# Changes to a minibinder against a TipAS antibiotic-recognition protein

The target was a TipAS antibiotic-recognition domain-containing protein from Pigmentiphaga litoralis, or possibly one domain of it. Its site was mostly helical, lined with aliphatic and aromatic side chains interspersed with polar and charged ones.

Target sequence: MTTTPNPQDGDDHTETEEELQALFTAEARRLLKTLNQPASLRSRHEDIVAGLQDTHPDIYEKWMASTDTYGEAARFLFPFLTDPDVEMTDEQADHYQKLYEDAVQYGKALADAVKAKS

Starting minibinder, 91 residues: SLFFLVFLSFIFLKLLDRLFELIMRGRKKMDKEEFARLISEVIEEVREEARNSEEYREAGISSEEFDELFQEFAEIILEAALEHIEEKERR

This is the structural model for those sequences.
Amino acid sequence: MTTTPNPQDGDDHTETEEELQALFTAEARRLLKTLNQPASLRSRHEDIVAGLQDTHPDIYEKWMASTDTYGEAARFLFPFLTDPDVEMTDEQADHYQKLYEDAVQYGKALADAVKAKS
Amino acid sequence: SLFFLVFLSFIFLKLLDRLFELIMRGRKKMDKEEFARLISEVIEEVREEARNSEEYREAGISSEEFDELFQEFAEIILEAALEHIEEKERR
């Protein structure tokens, strides 16, 4: 219901520059709010990962390495997605490819470890 | 199921690959509406590929959980992108 009515802007309506700028990205934020209507995937990940360090430490280590490398690669890409004036140089593309190759290796190691435990 | 983690890793890699392709093809100016549309297209392409994957079949998740994954990935990508846009525009 909070996604339909605008209940908080009536009493404390003091917009900051950050809030005004967020209005310019309303399409992206609307998509995000729609995506948040279902139950959070985060709690389901937490349930699976909870205790994993104790029960399958090698899988846990590979999962953490995979997500860390994936995160690094994603953060590297985002400026190029969001800023049309920034062009990726050959050196930057090469750097991304190394991050991606590392992410592939960690993903394969994770899959192999999970299959071995099955 | 630990196969759920393998499935998440598979999705991460596919999303990264498709985002890189988008960057290499879509070097033109991109406003916020075009960005959101292109991200939705990336999510849909990966979702369709993942729906037919062995990794999905092994993950043991419901179709609702499957759909929620792609919503969560879009959230992560868009939040990171919005933070970057806001930082650049702040000065």

All structures and outcomes here came from a structural model and remain predictions, untested by experiment. Each round changed the best design so far, called the reference, and was compared with it.

## Round 1: K28→L and E65→H

With K28→L and E65→H, predicted affinity fell. Binder E65 had formed a salt bridge with target R44, whereas histidine found no steady partner. Position 28 only grazed the target either way, so the lost charge pair seemed the likelier cause, although the pose also shifted.

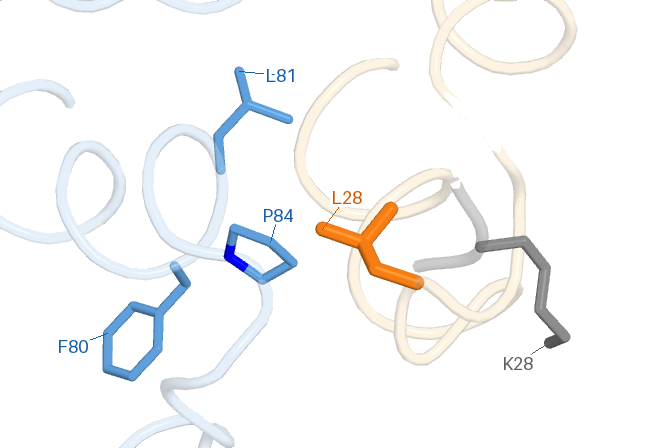
K28→L near target F80, L81 and P84, with the old binder overlaid on the new pose, the old side chain gray, the new orange and target residues blue. These views use one predicted model apiece and draw its polar contacts as dashes; only those that persist from model to model count as bonds in the text.

## Round 2: L2→D and V6→F

The design with L2→D and V6→F came out far behind in the prediction. Binder L2 had rested against target H56 and V114, and binder V6 against target A111 and V114. The variant could not be placed reliably, so crowding by the larger ring or a poorly accommodated charge remained guesses.

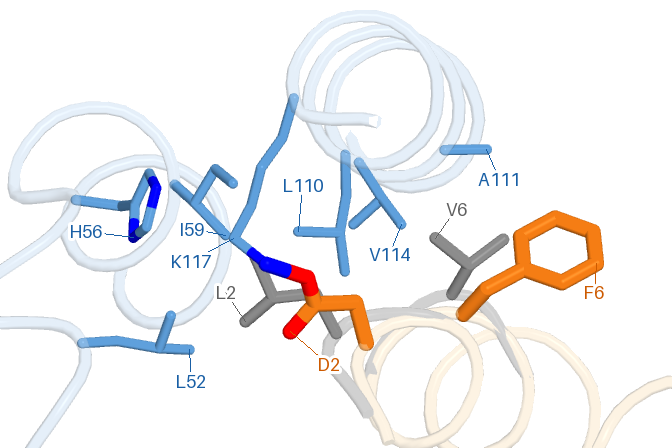
L2→D and V6→F with target H56, A111 and V114.

## Round 3: F12→R and I23→V

Predicted affinity rose with F12→R and I23→V, and both entered the reference. Binder F12 had contacted only target Y70. Arginine kept that contact, lay against target L35, W63 and T67, and hydrogen-bonded to N36, S66 and T67. Binder V23 retained target L77, F80 and L81 and added M88. Arginine's long stem and polar tip plausibly suited its mixed surroundings, but neither change was tested alone.

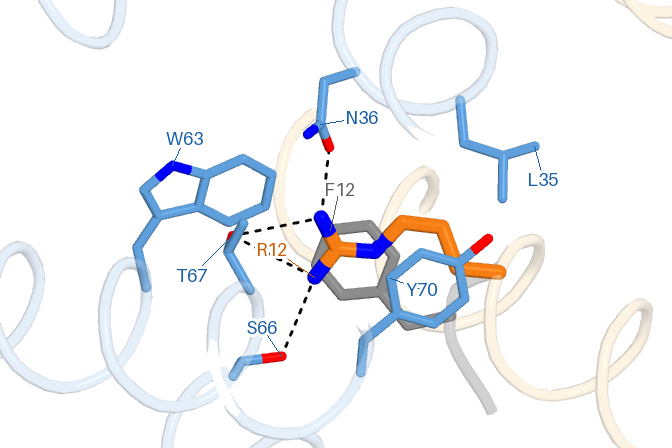
F12→R among target N36, W63, S66, T67 and Y70.

## Round 4: S9→D and L22→F

S9→D and L22→F left predicted affinity about level and were not kept. Aspartate preserved serine's hydrogen bond to target S66, and phenylalanine met target L81 as leucine had. The added charge and bulk apparently did the same jobs.

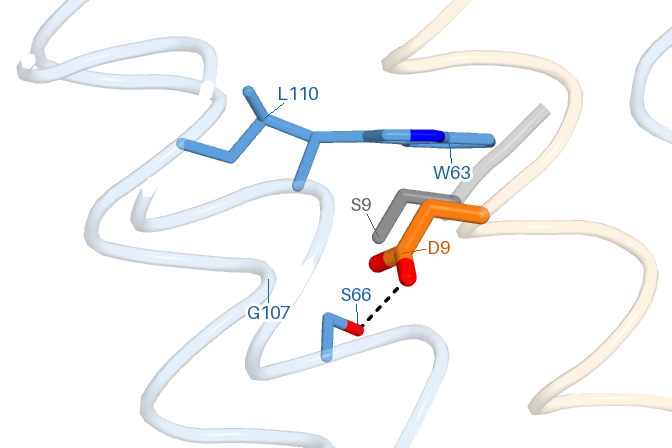
S9→D beside target W63, S66, G107 and L110.

## Round 5: K29→N and E89→R

K29→N with E89→R roughly tied with the reference in the prediction. Asparagine gave up lysine's contact with target P84, and binder position 89 had no lasting partner in either form. These loop side chains appeared to contribute little.

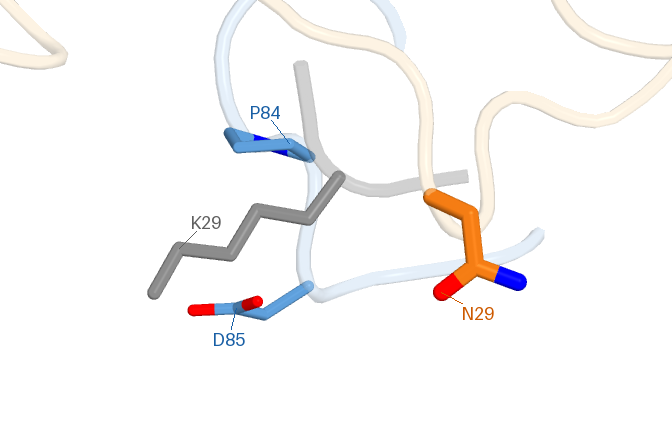
K29→N near target P84 and D85.

## Round 6: I76→V and E83→K

After I76→V and E83→K, predicted affinity hardly moved. Valine kept target T34 and added L31. Binder E83 had paired with target R30 while sitting near the like-charged E27; lysine paired with target E27 instead. Trading one salt bridge for another may have been an even exchange.

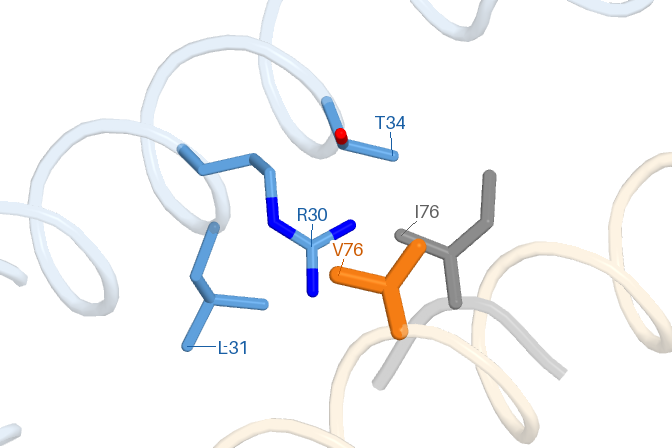
I76→V against target R30, L31 and T34.

## Round 7: L8→H and R12→L

The variant with L8→H and R12→L was expected to be a weaker binder. Histidine still touched target W63, but leucine retained only target Y70, losing the hydrogen bonds to N36, S66 and T67 as the pose moved. This suggested that binder position 12 benefited from polarity, though the histidine may have shared the blame.

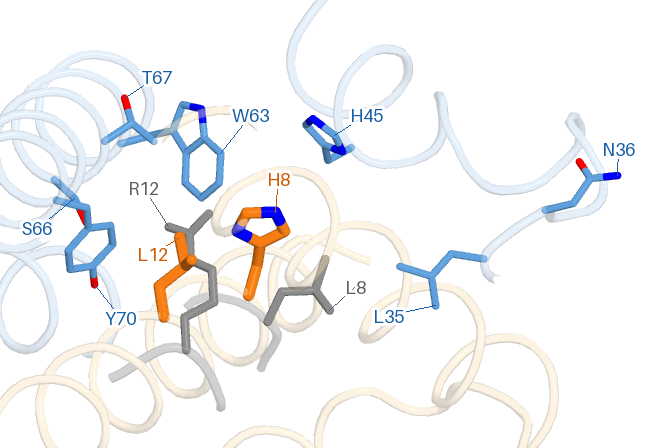
R12→L and L8→H with target N36, H45, W63, T67 and Y70.

## Round 8: R12→E and I77→M

R12→E and I77→M came out about even in the prediction, so the reference stood. In a shifted pose, glutamate hydrogen-bonded to target T67 and lay against Y70. Methionine lost isoleucine's contact with target L31 and only brushed F78. The tolerated charge reversal suggested that hydrogen bonding mattered more than positive charge at binder position 12.

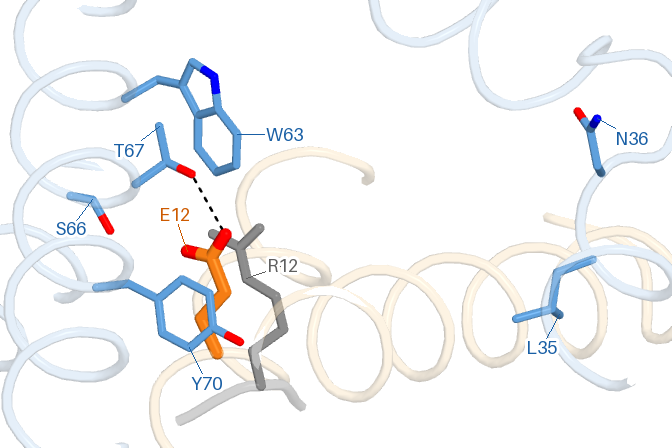
R12→E among target N36, S66, T67 and Y70.

## Round 9: L16→G and L19→V

Predicted affinity fell with L16→G and L19→V. Binder L16 had nestled among target Y70, A74 and Y100; glycine kept only the backbone hydrogen bond to target Y96. Valine held target L81 and added L77, and the pose shifted. Glycine probably left a hydrophobic gap and may also have loosened the helix.

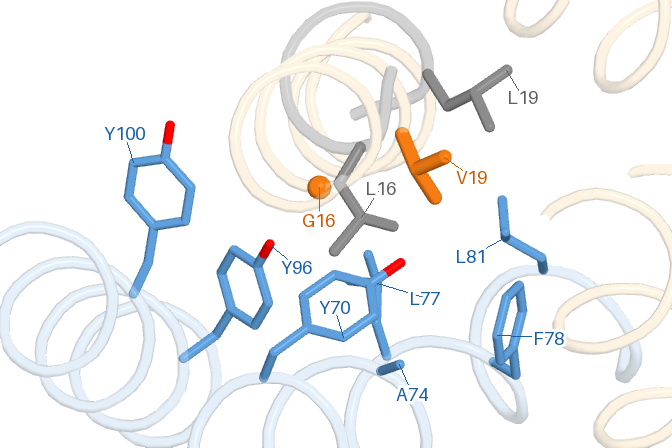
L16→G and L19→V with target Y70, A74, L81, Y96 and Y100.

## Round 10: L5→M and L19→W

L5→M and L19→W put the design behind in the prediction. Methionine added target L52 to I48 and W63, and tryptophan added target F78 to L81. Elsewhere, hydrogen bonds from binder R12 to target N36 and from binder L16's backbone to target Y96 disappeared. The larger side chains may have disturbed the seating of the first helix.

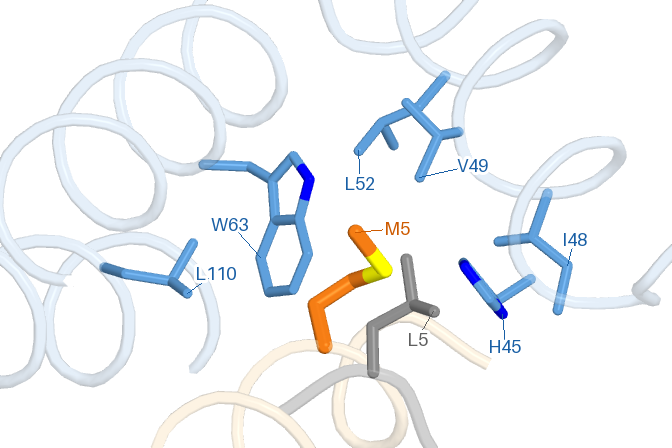
L5→M beside target I48, L52 and W63.

## Round 11: S1→Y and F20→I

With S1→Y and F20→I, the design was expected to be a much weaker binder. Binder F20 had spanned target L77, M88, Y96 and Q97, while isoleucine reached only M88 and Y96 in an altered pose. Binder position 1 had little contact before and nothing steady afterward, making the lost ring the likelier cause.

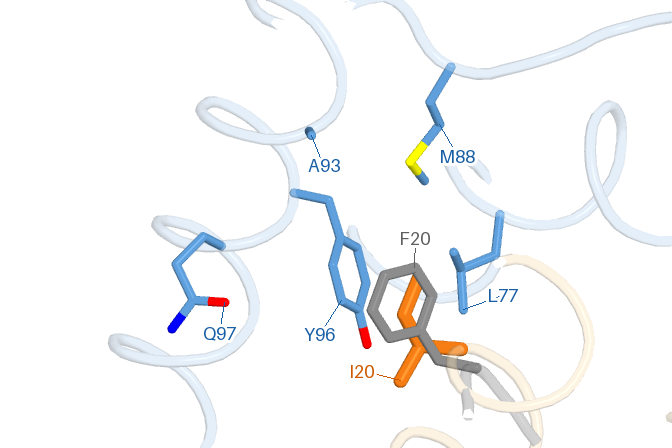
F20→I among target L77, M88, Y96 and Q97.

## Round 12: L2→E and A80→E

L2→E and A80→E made no clear difference to predicted affinity and were dropped. As the pose adjusted, binder E2 kept target V114, added L52 and formed a salt bridge with K117, while binder E80 met target F78. An acid was thus tolerable at position 2, hinting that V6→F had been the larger problem in round 2, although aspartate is shorter than glutamate.

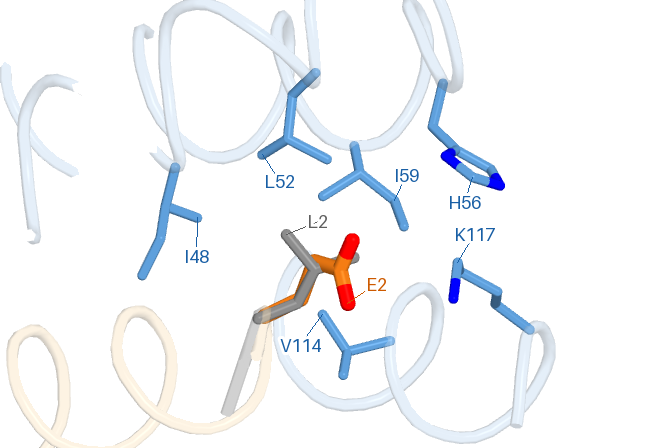
L2→E near target L52, V114 and K117.

## Round 13: E65→D and E83→W

The prediction put E65→D with E83→W about level with the reference. Despite a pose shift, aspartate preserved the salt bridge to target R44, consistent with a useful role for an acid there. Tryptophan lost the pairing with target R30 and found no steady replacement, suggesting that this bridge was dispensable.

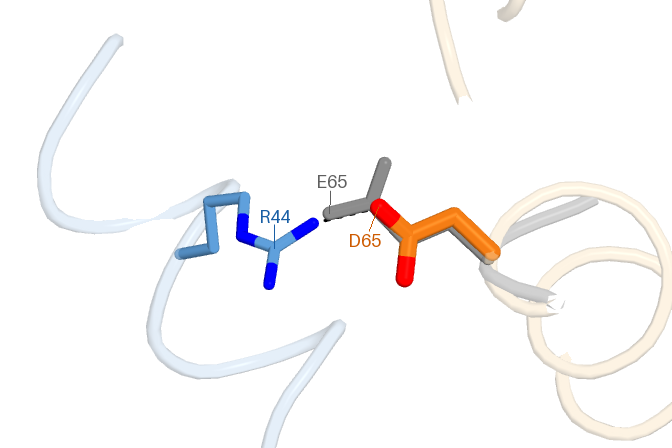
E65→D beside target R44, with the old binder overlaid on the new pose.

## Round 14: F35→Y and E87→D

F35→Y and E87→D came out ahead in the prediction, and both joined the reference. Binder F35 had leaned on target L81; tyrosine hydrogen-bonded to that residue's backbone and touched target P84. Binder L16 also gained packing against target L77 and Y96. Binder position 87 merely lost a faint contact with target L23, so the new hydroxyl was the more plausible contributor, though it was not isolated.

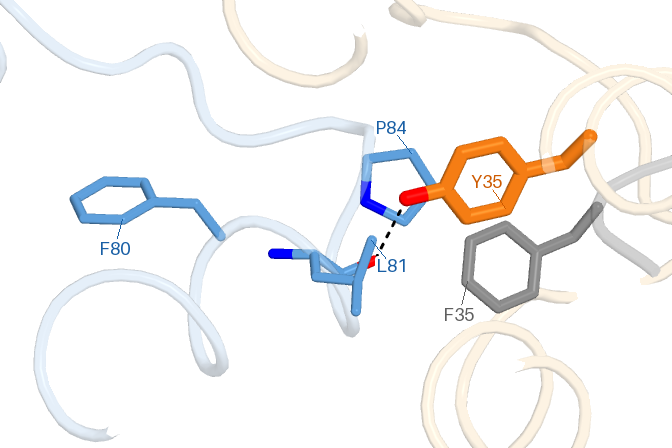
F35→Y with target F80, L81 and P84.

## Round 15: A36→F and H84→N

Predicted affinity fell after A36→F and H84→N. Phenylalanine reached target F24, where alanine had had no partner. Asparagine replaced histidine's glancing contacts with a hydrogen bond to target T82 and packing against P79. These gains did not explain the result; the cost may have come from the shifted pose, in which binder R12 and R27 lost hydrogen bonds.

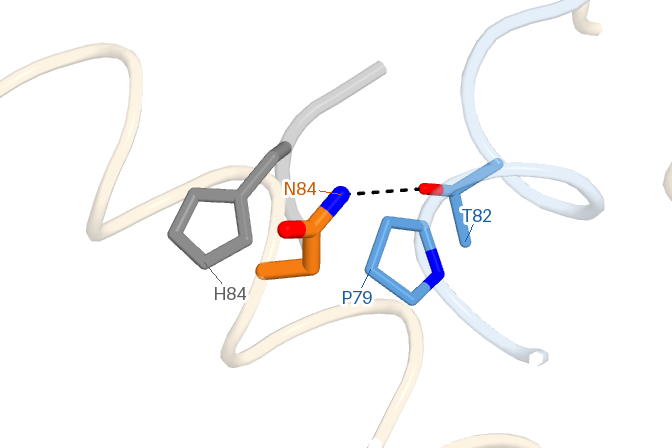
H84→N near target P79 and T82, with the old binder overlaid on the new pose.

## Round 16: L8→I and E89→A

With L8→I and E89→A, predicted affinity fell sharply. Binder L8 had touched target P38 and W63; isoleucine exchanged P38 for H45. The pose moved, and binder R12 lost its hydrogen bonds to target N36 and S66. Since binder position 89 remained without a partner, isoleucine's branching near the backbone may have fitted poorly.

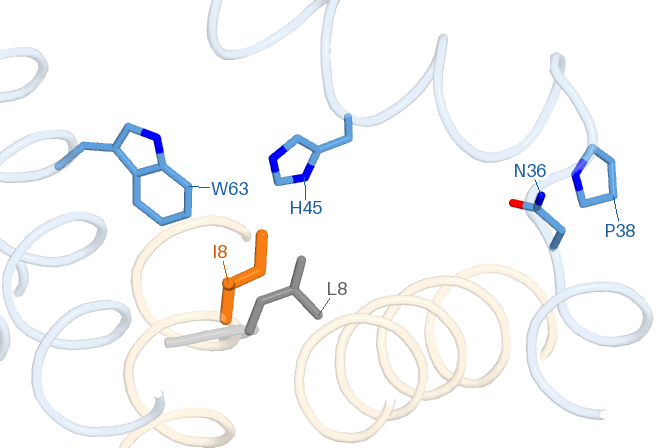
L8→I among target N36, P38, H45 and W63.

## The final design

The best design came from round 14 and carried F12→R, I23→V, F35→Y and E87→D. It was expected to be a much stronger binder than the start, and its interface was modelled with confidence.

Final sequence: SLFFLVFLSFIRLKLLDRLFELVMRGRKKMDKEEYARLISEVIEEVREEARNSEEYREAGISSEEFDELFQEFAEIILEAALEHIEDKERR

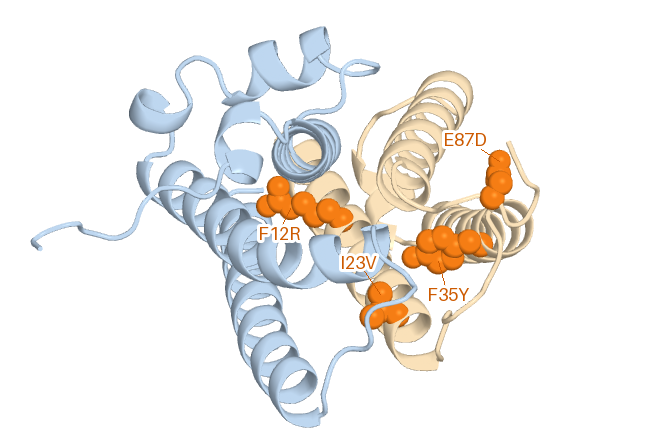
The final complex, with the target pale blue, the binder pale orange and side chains differing from the start as orange spheres.

## What this target wants from a binder

The predictions favored a largely hydrophobic first helix carrying the interface: compact V6, leucines at 5, 8, 16 and 19, aromatic F20 against target L77, M88 and Y96, and aliphatic V23. They also favored well-placed polar groups: a hydrogen-bonding side chain at binder position 12 facing target T67, tyrosine at 35 reaching the backbone of target L81, and an acid at 65 opposite target R44.

Binder positions 22, 29 and 83 appeared tolerant. The predictions argued against added bulk at binder positions 6, 19 and 36, glycine at 16, and isoleucine at 8 or 20. Because changes always came in pairs, each of these preferences remained an inference.